Minibinder design review: alligator KLRG1

The target is killer cell lectin-like receptor subfamily G member 1 isoform A, from Alligator mississippiensis.

Target sequence: MEEEVTYADLQIPPPAATAGQCQFCPAGWLWEAGSCFYFSTTKRTWEGSREDCTGRDAQLAAARPGVILANLQQVANTSVFYIGLKEDNPHSGWKFLDGSMLDRQWVKRKSSSYPVCGKLSGSGLSGGQCWESQRWICEQSAAVLQWGPGIVPPTLHRGSVTYVCAGPL

Starting minibinder: MIRLRSIRIEPINGGKKVNITVDYIDIKDGERIPRRMDIPDLEASEFTTKDALDKLIALIEEENR

Modelled complex:
Amino acid sequence: MEEEVTYADLQIPPPAATAGQCQFCPAGWLWEAGSCFYFSTTKRTWEGSREDCTGRDAQLAAARPGVILANLQQVANTSVFYIGLKEDNPHSGWKFLDGSMLDRQWVKRKSSSYPVCGKLSGSGLSGGQCWESQRWICEQSAAVLQWGPGIVPPTLHRGSVTYVCAGPL
Amino acid sequence: MIRLRSIRIEPINGGKKVNITVDYIDIKDGERIPRRMDIPDLEASEFTTKDALDKLIALIEEENR
Repeated sequence: MEEEVTYADLQIPPPAATAGQCQFCPAGWLWEAGSCFYFSTTKRTWEGSREDCTGRDAQLAAARPGVILANLQQVANTSVFYIGLKEDNPHSGWKFLDGSMLDRQWVKRKSSSYPVCGKLSGSGLSGGQCWESQRWICEQSAAVLQWGPGIVPPTLHRGSVTYVCAGPL
Repeated sequence: MIRLRSIRIEPINGGKKVNITVDYIDIKDGERIPRRMDIPDLEASEFTTKDALDKLIALIEEENR
């Protein structure tokens, strides 16, 4: 039997092939607020982590204050992860990879030696040495899948990567 | 490089065929250019396989060659 589209409803019969939509992420990634997040199981320097994310068609996670930061903190728990946040010198301020700024109040503790690389744990944001070996978080925007009535949404692959419906629009 | 943003699958001919609209970002030489491709009259059976994304990307790459 080829892959089966499963309707995992409680005791309710599945609806006749209705229209639908979802945001999809690589399997095993966490969906949150329109983005997909990968939590590494290995450790690298900050730059090595950045390169790994690029190879996954992603970037180091921004982990901006709000719902995303709070949820990523819960998932991180006691582990420490590099994110896409860096303070190059005492006068640069904290910058995400897109150049936008983070208010200093959000960074709880940091190294006194520059450059300082952003980290995330259950305790929030901190800064440490960029040459340390740490786990990291990648982020990519979730893509949208929409289908009309009478369509069974396909299983989605790109090379060896399986994509799944992970969140609502 | 092709980064998919949205895929819309609309049934036609009683669901035997589909029209597909793909919005994507074409990433080339550091530039990110949003593009759209419309694929009309595709047999629905060709899109129910597990390699559907690979097929869509191949069509986009052929169009952009």

All structures and binding effects described here are computed predictions, and none has been measured in a laboratory.

Step 1 makes I33E and I57V. Binder I33, in the third strand, has no lasting target contact, while I57, in the second helix, rests against target R158. The predicted effect is positive, and this design becomes the incumbent. The smaller V57 still reaches R158, E33 stays off the interface, and binder M1 now meets target D57. Neither edit can be credited alone.

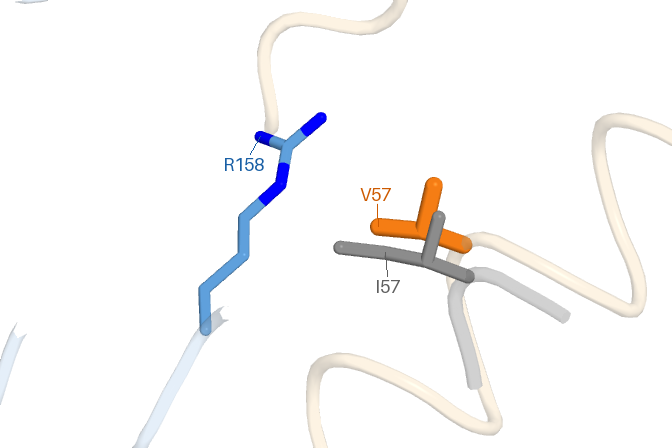
I57V beside target R158, with the old side chain gray, the new one orange and the target blue. Dashes in these pictures mark polar contacts in a single prediction; only those that persist from model to model count as bonds in the text.

Step 2 combines I9P, P11Y, K50E and K55D. In the first strand, I9 makes backbone hydrogen bonds with target Q146 and G148 and touches W147 and I151, while P11 lies against target G148, P149 and I151. Loop residue K50 bonds to target H157, and K55 has no steady partner. The combination is computed to be strongly unfavorable, and the incumbent stays. No reliable binding arrangement emerges. Proline lacks a backbone NH, so I9P plausibly disrupts strand pairing, though the other edits may contribute.

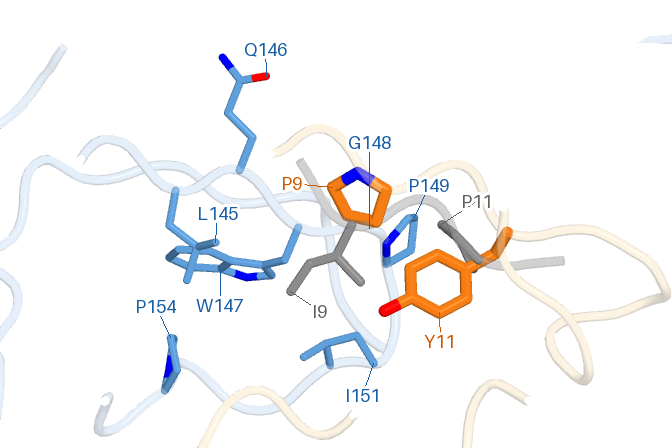
I9P and P11Y with target L145 through P149, I151 and P154.

Step 3 tries M1H, S6T, T48L and L53E. Binder M1 and S6 touch target D57 and V144 respectively, and T48 grazes target P154. L53, in the second helix, nestles among target L156, H157, R158 and Y163. These edits are predicted to be very harmful and are dropped. H1 hydrogen-bonds to D57, T6 keeps V144 and L48 leans on P154. E53 forms a salt bridge with R158 but loses leucine's other partners, the binder shifts, and V57 leaves R158. The new charge pair probably cannot repay the lost hydrophobic packing.

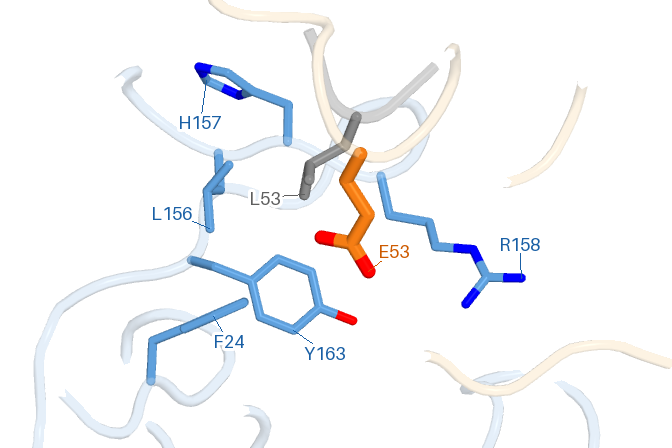
L53E among target F24, L156, H157, R158 and Y163.

Step 4 pairs R3N with F47I. First-strand R3 forms a salt bridge with target D57, and first-helix F47 brushes target P154. The predicted effect is strongly negative, so neither edit is kept. I47 brushes P154 as before, but N3 has no stable partner and binder M1 also leaves D57. Losing the charge pair is the likelier cause.

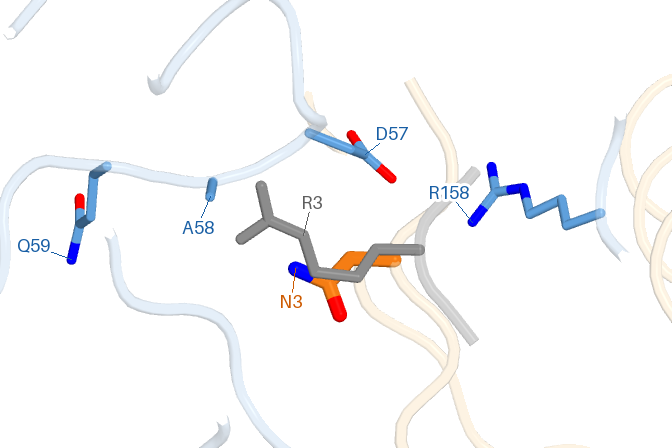
R3N near target D57, A58, Q59 and R158.

Step 5 introduces I9D and L53M. Binder I9 pairs with the target backbone and touches target W147 and I151, while L53 sits against target L156 through R158 and Y163. The pair is computed to be highly unfavorable and is discarded. The binder can no longer be placed with confidence. Methionine is a fairly conservative replacement, so suspicion falls mainly on putting a charged aspartate at a hydrophobic site.

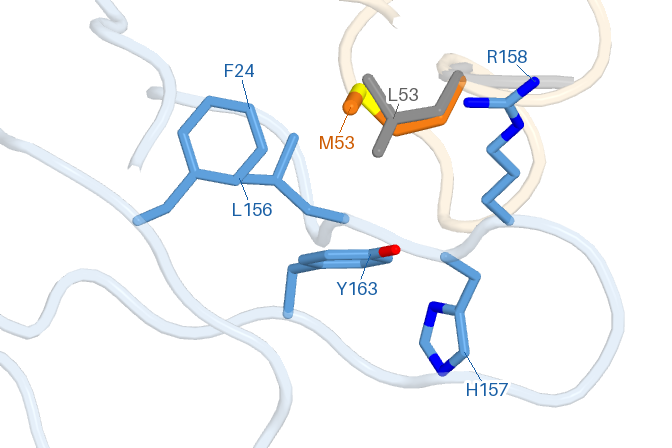
L53M, overlaid on the earlier pose, with target F24, L156, H157, R158 and Y163.

Step 6 reverses charges with E10R and K50E. First-strand E10 has no regular target contact, whereas K50 lies against target H157 and bonds to it through the backbone. The edits are predicted to be helpful, and both enter the incumbent. R10 finds no partner, E50 only skims target T155 and H157, and binder R5 gains a hydrogen bond to the backbone of target S141. With bonds both lost and gained, the contacts do not clearly explain the improvement.

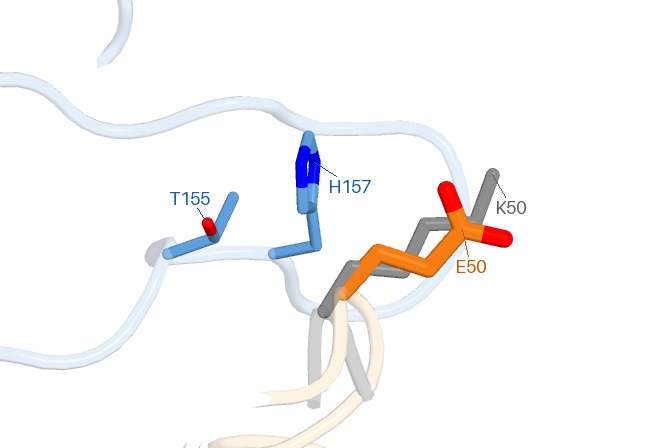
K50E beside target T155 and H157.

Step 7 applies R8D and R10E to the first strand. R8 lightly touches target Q146, and R10 has no steady partner. The computed effect is strongly unfavorable, so both arginines stay. Contacts at the edited positions are unchanged, but binder R5 loses its bond to target S141. The target is acidic overall, so replacing positive charges with negative ones may add repulsion.

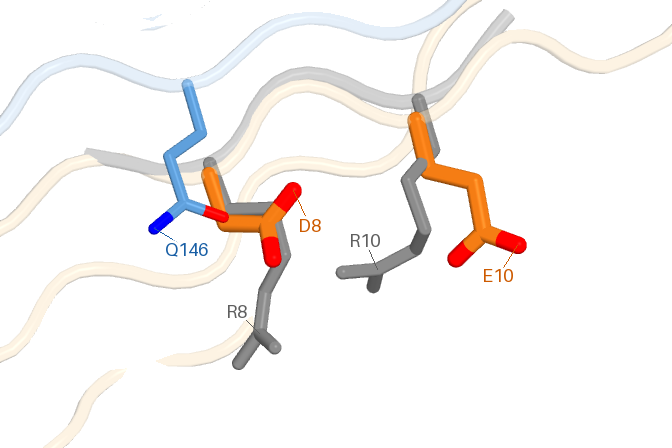
R8D and R10E with target Q146.

Step 8 makes D26L, R35K, I39L and T49S. The first three sites lie in the second and third strands without persistent target contacts, and loop residue T49 grazes target T155. The set is computed to be favorable and is carried forward. S49 grazes T155 too, the others remain off the interface, and the bond from binder R5 to target S141 disappears, so that bond seems dispensable. The contacts leave the gain unexplained.

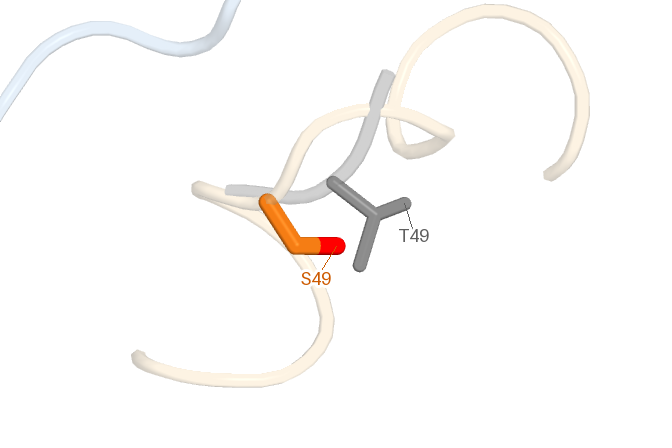
T49S, with no target residue near enough to draw.

Step 9 tries R5Y and E50Q. First-strand R5 pairs with the backbone of target V144 and also hydrogen-bonds to that of A142, while E50 skims target T155 and H157. The predicted effect is large and negative, leaving the incumbent in place. Y5 keeps the V144 pairing but loses the A142 bond, and binder M1 leaves target D57. Binder Q50 and A52 settle against target H157 and P154 respectively. Tyrosine may be a poor substitute for arginine's flexible hydrogen-bond donor, although E50Q could share the blame.

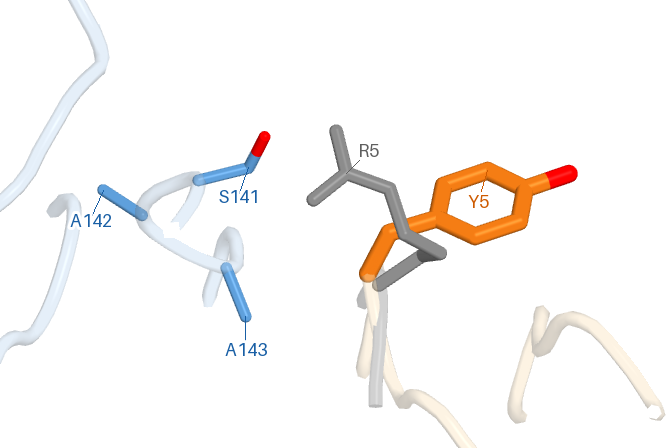
R5Y beside target S141, A142 and A143.

Step 10 combines R8D with D41N. R8 brushes target Q146, and loop residue D41 makes no lasting contact. The pair is predicted to be harmful and is not kept. D8 still brushes Q146, and binder S6 gains contact with target V144, neither of which explains the loss. R8D is shared with step 7, which supports a charge effect without isolating it.

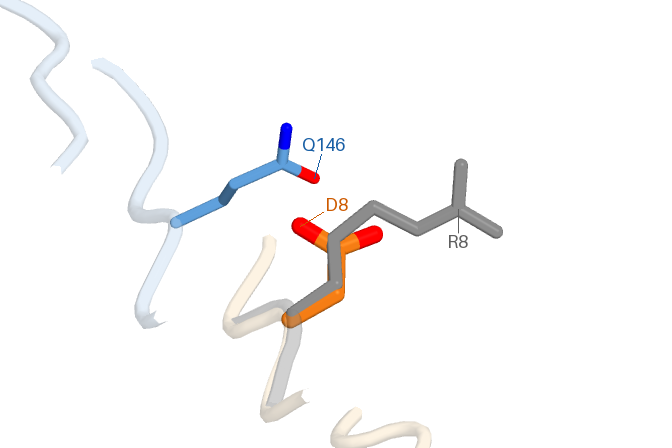
R8D next to target Q146.

Step 11 edits the first strand with L4K and I7L. L4 has glancing contact with target A143 and R158. I7 presses against target F24 and L145, and its backbone pairs with V144 and Q146. The result is computed to be very unfavorable, and the incumbent stands. No dependable pose is found. Lysine's charge or leucine's different branching could unsettle the strand.

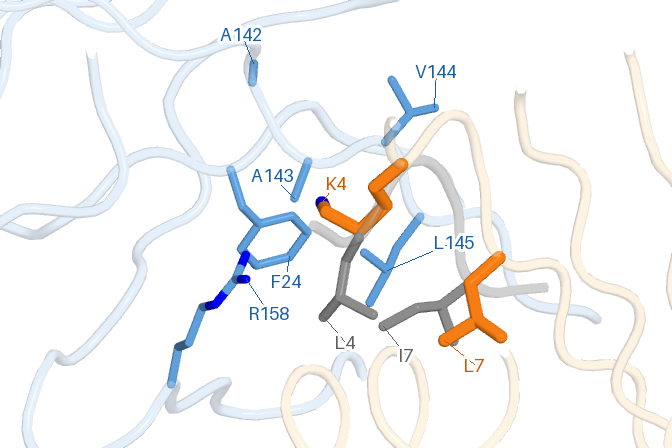
I7L and L4K with target F24, A142 through L145 and R158.

Step 12 brings together L4M, R5Q, I9V and E50Q. L4 grazes target A143 and R158, R5 bonds to target A142 and V144, and E50 skims target T155 and H157. I9 pairs with the target backbone and touches target W147, I151 and P154. The predicted effect is sharply negative, and all are dropped. The binder's placement becomes uncertain. Valine may underfill the site at position 9, but as in step 9, R5 and E50 are also replaced.

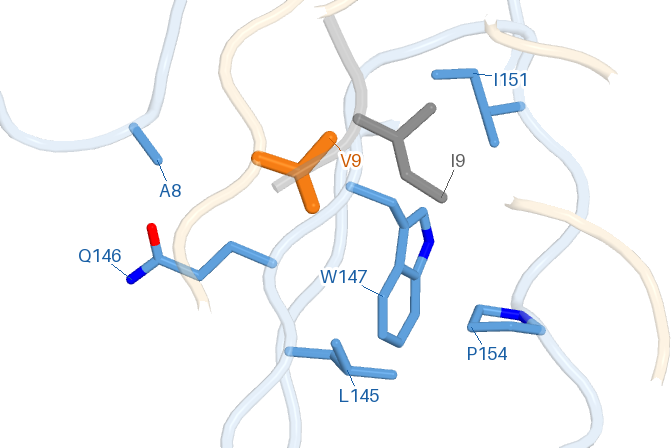
I9V among target L145, Q146, W147, I151 and P154.

Step 13 makes R5E, R8Q, T48S and L53S. R5 bonds to target A142 and V144, R8 brushes target Q146, T48 rests on target V152, and L53 meets target L156 through R158. This set is predicted to be severely harmful and is rejected. No convincing complex is modelled. Shrinking L53 to a polar serine and stripping positive charge from the first strand are both plausible causes.

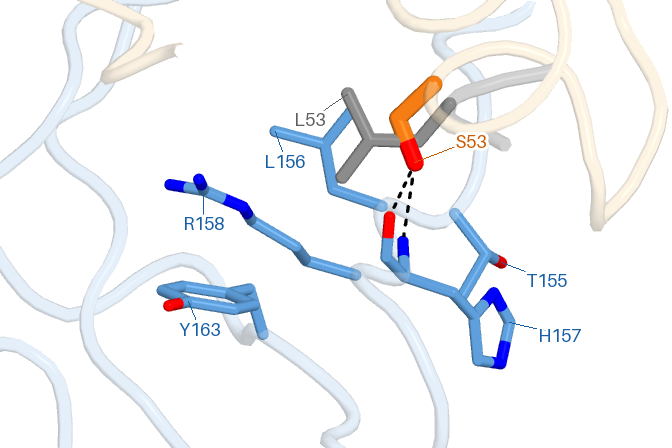
L53S with target T155 through R158 and Y163.

Step 14 tries I7L, R8Q, V57I and A58R. I7 lies against target F24 and L145, R8 grazes target Q146, V57 touches target R158, and binder A58 has no steady partner. The computed outcome is strongly unfavorable, so the incumbent remains. L7 retains the packing and backbone pairing, Q8 hydrogen-bonds to Q146, binder R3 reaches target Q140 and S141, and binder L4 reaches F24. However, neither I57 nor R58 holds a contact, and binder I2, L53 and D54 lose links to target R158, H157 and G159 respectively. Loosening around that target segment probably outweighs the gains.

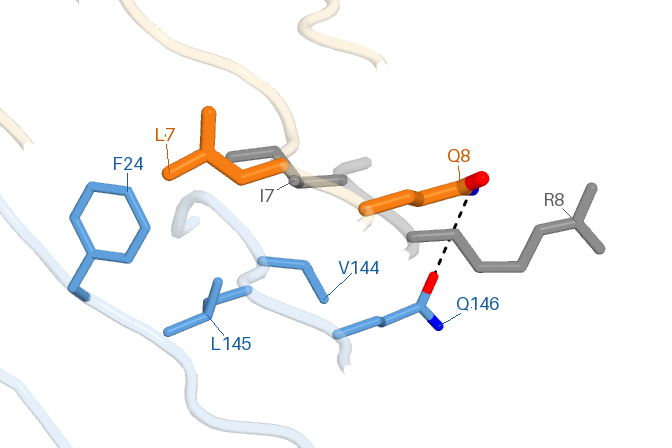
I7L and R8Q with target F24, V144, L145 and Q146.

Step 15 places R3P, L4F, S6P and I7K in the first strand. R3 pairs with target D57, L4 grazes target A143 and R158, S6 brushes target V144, and I7 meets target F24 and L145. The edits are predicted to be very harmful, and none is kept. The binder has no trustworthy pose. Prolines likely distort the strand, while lysine brings charge to a hydrophobic patch.

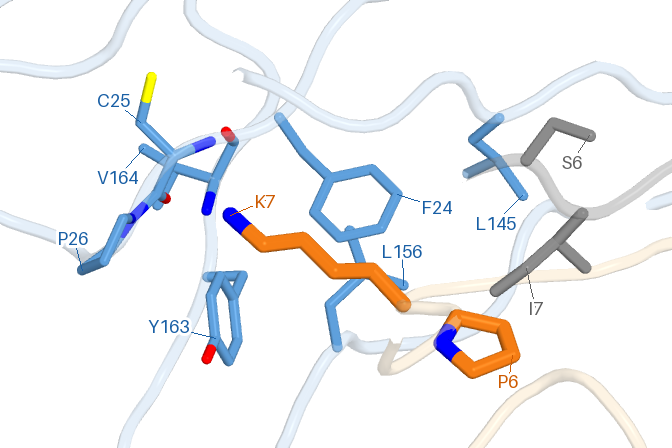
I7K and S6P, overlaid on the earlier pose, near target F24, L145, L156 and Y163.

Step 16 pairs F47M with L53G. F47 lightly touches target P154, and L53 sits against target L156, H157 and R158. The predicted effect is strongly negative, and the incumbent is unchanged. M47 engages P154 more fully, binder S6 meets target V144, and binder E50 gains a backbone bond to H157, but G53 only grazes L156 and H157. Losing the leucine side chain probably dominates, and glycine may also weaken the helix.

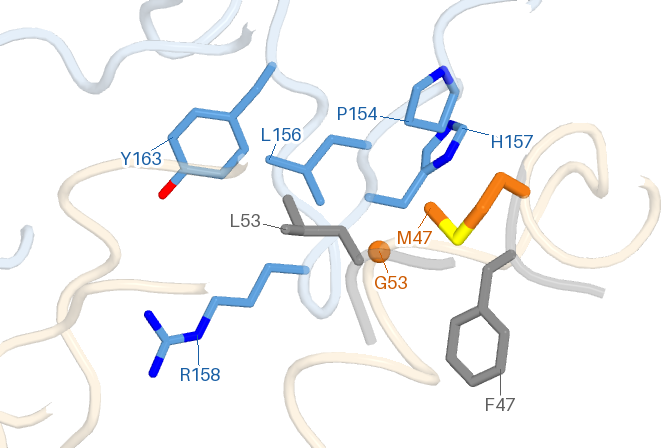
L53G and F47M with target P154, L156, H157, R158 and Y163.

The best design is the incumbent from step 8, computed to be far more favorable than the start, with a confidently predicted interface. It carries E10R, D26L, I33E, R35K, I39L, T49S, K50E and I57V.

Final sequence: MIRLRSIRIRPINGGKKVNITVDYILIKDGEREPKRMDLPDLEASEFTSEDALDKLVALIEEENR

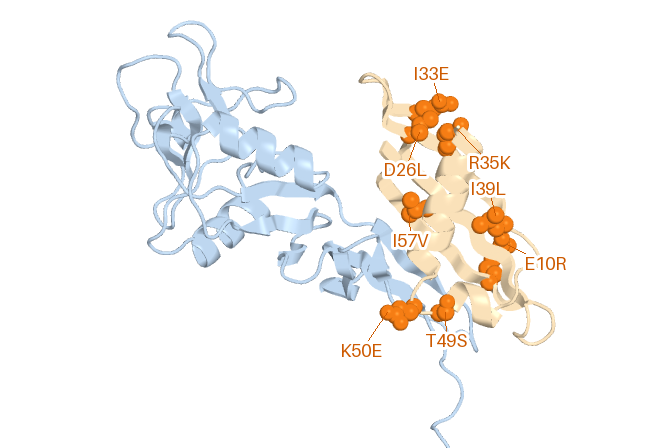
The whole final complex, with the target pale blue, the binder pale orange and side chains that differ from the start as orange spheres.

The predictions favor a binder whose first strand pairs with target V144, Q146 and G148 through the backbone of positions 5, 7 and 9. Hydrophobic side chains support that pairing: I7 against target F24 and L145, I9 against target W147, I151 and P154, and P11 against target G148 and I151. Arginine suits position 3, for the salt bridge to target D57, and position 5, for the bond to target A142. In the second helix, the predictions favor L53 against target L156 through R158, with D54 bonding to target G159 and V57 resting on R158.

The predicted gains come from peripheral edits that preserve the central residues. Since every step combines edits, individual preferences remain inferences. With that limit, the predictions argue against new prolines in the paired strand, charged or reshaped side chains at positions 7 and 9, small or polar residues at 53, and replacing the first strand's arginines, including R8, with acidic or neutral residues.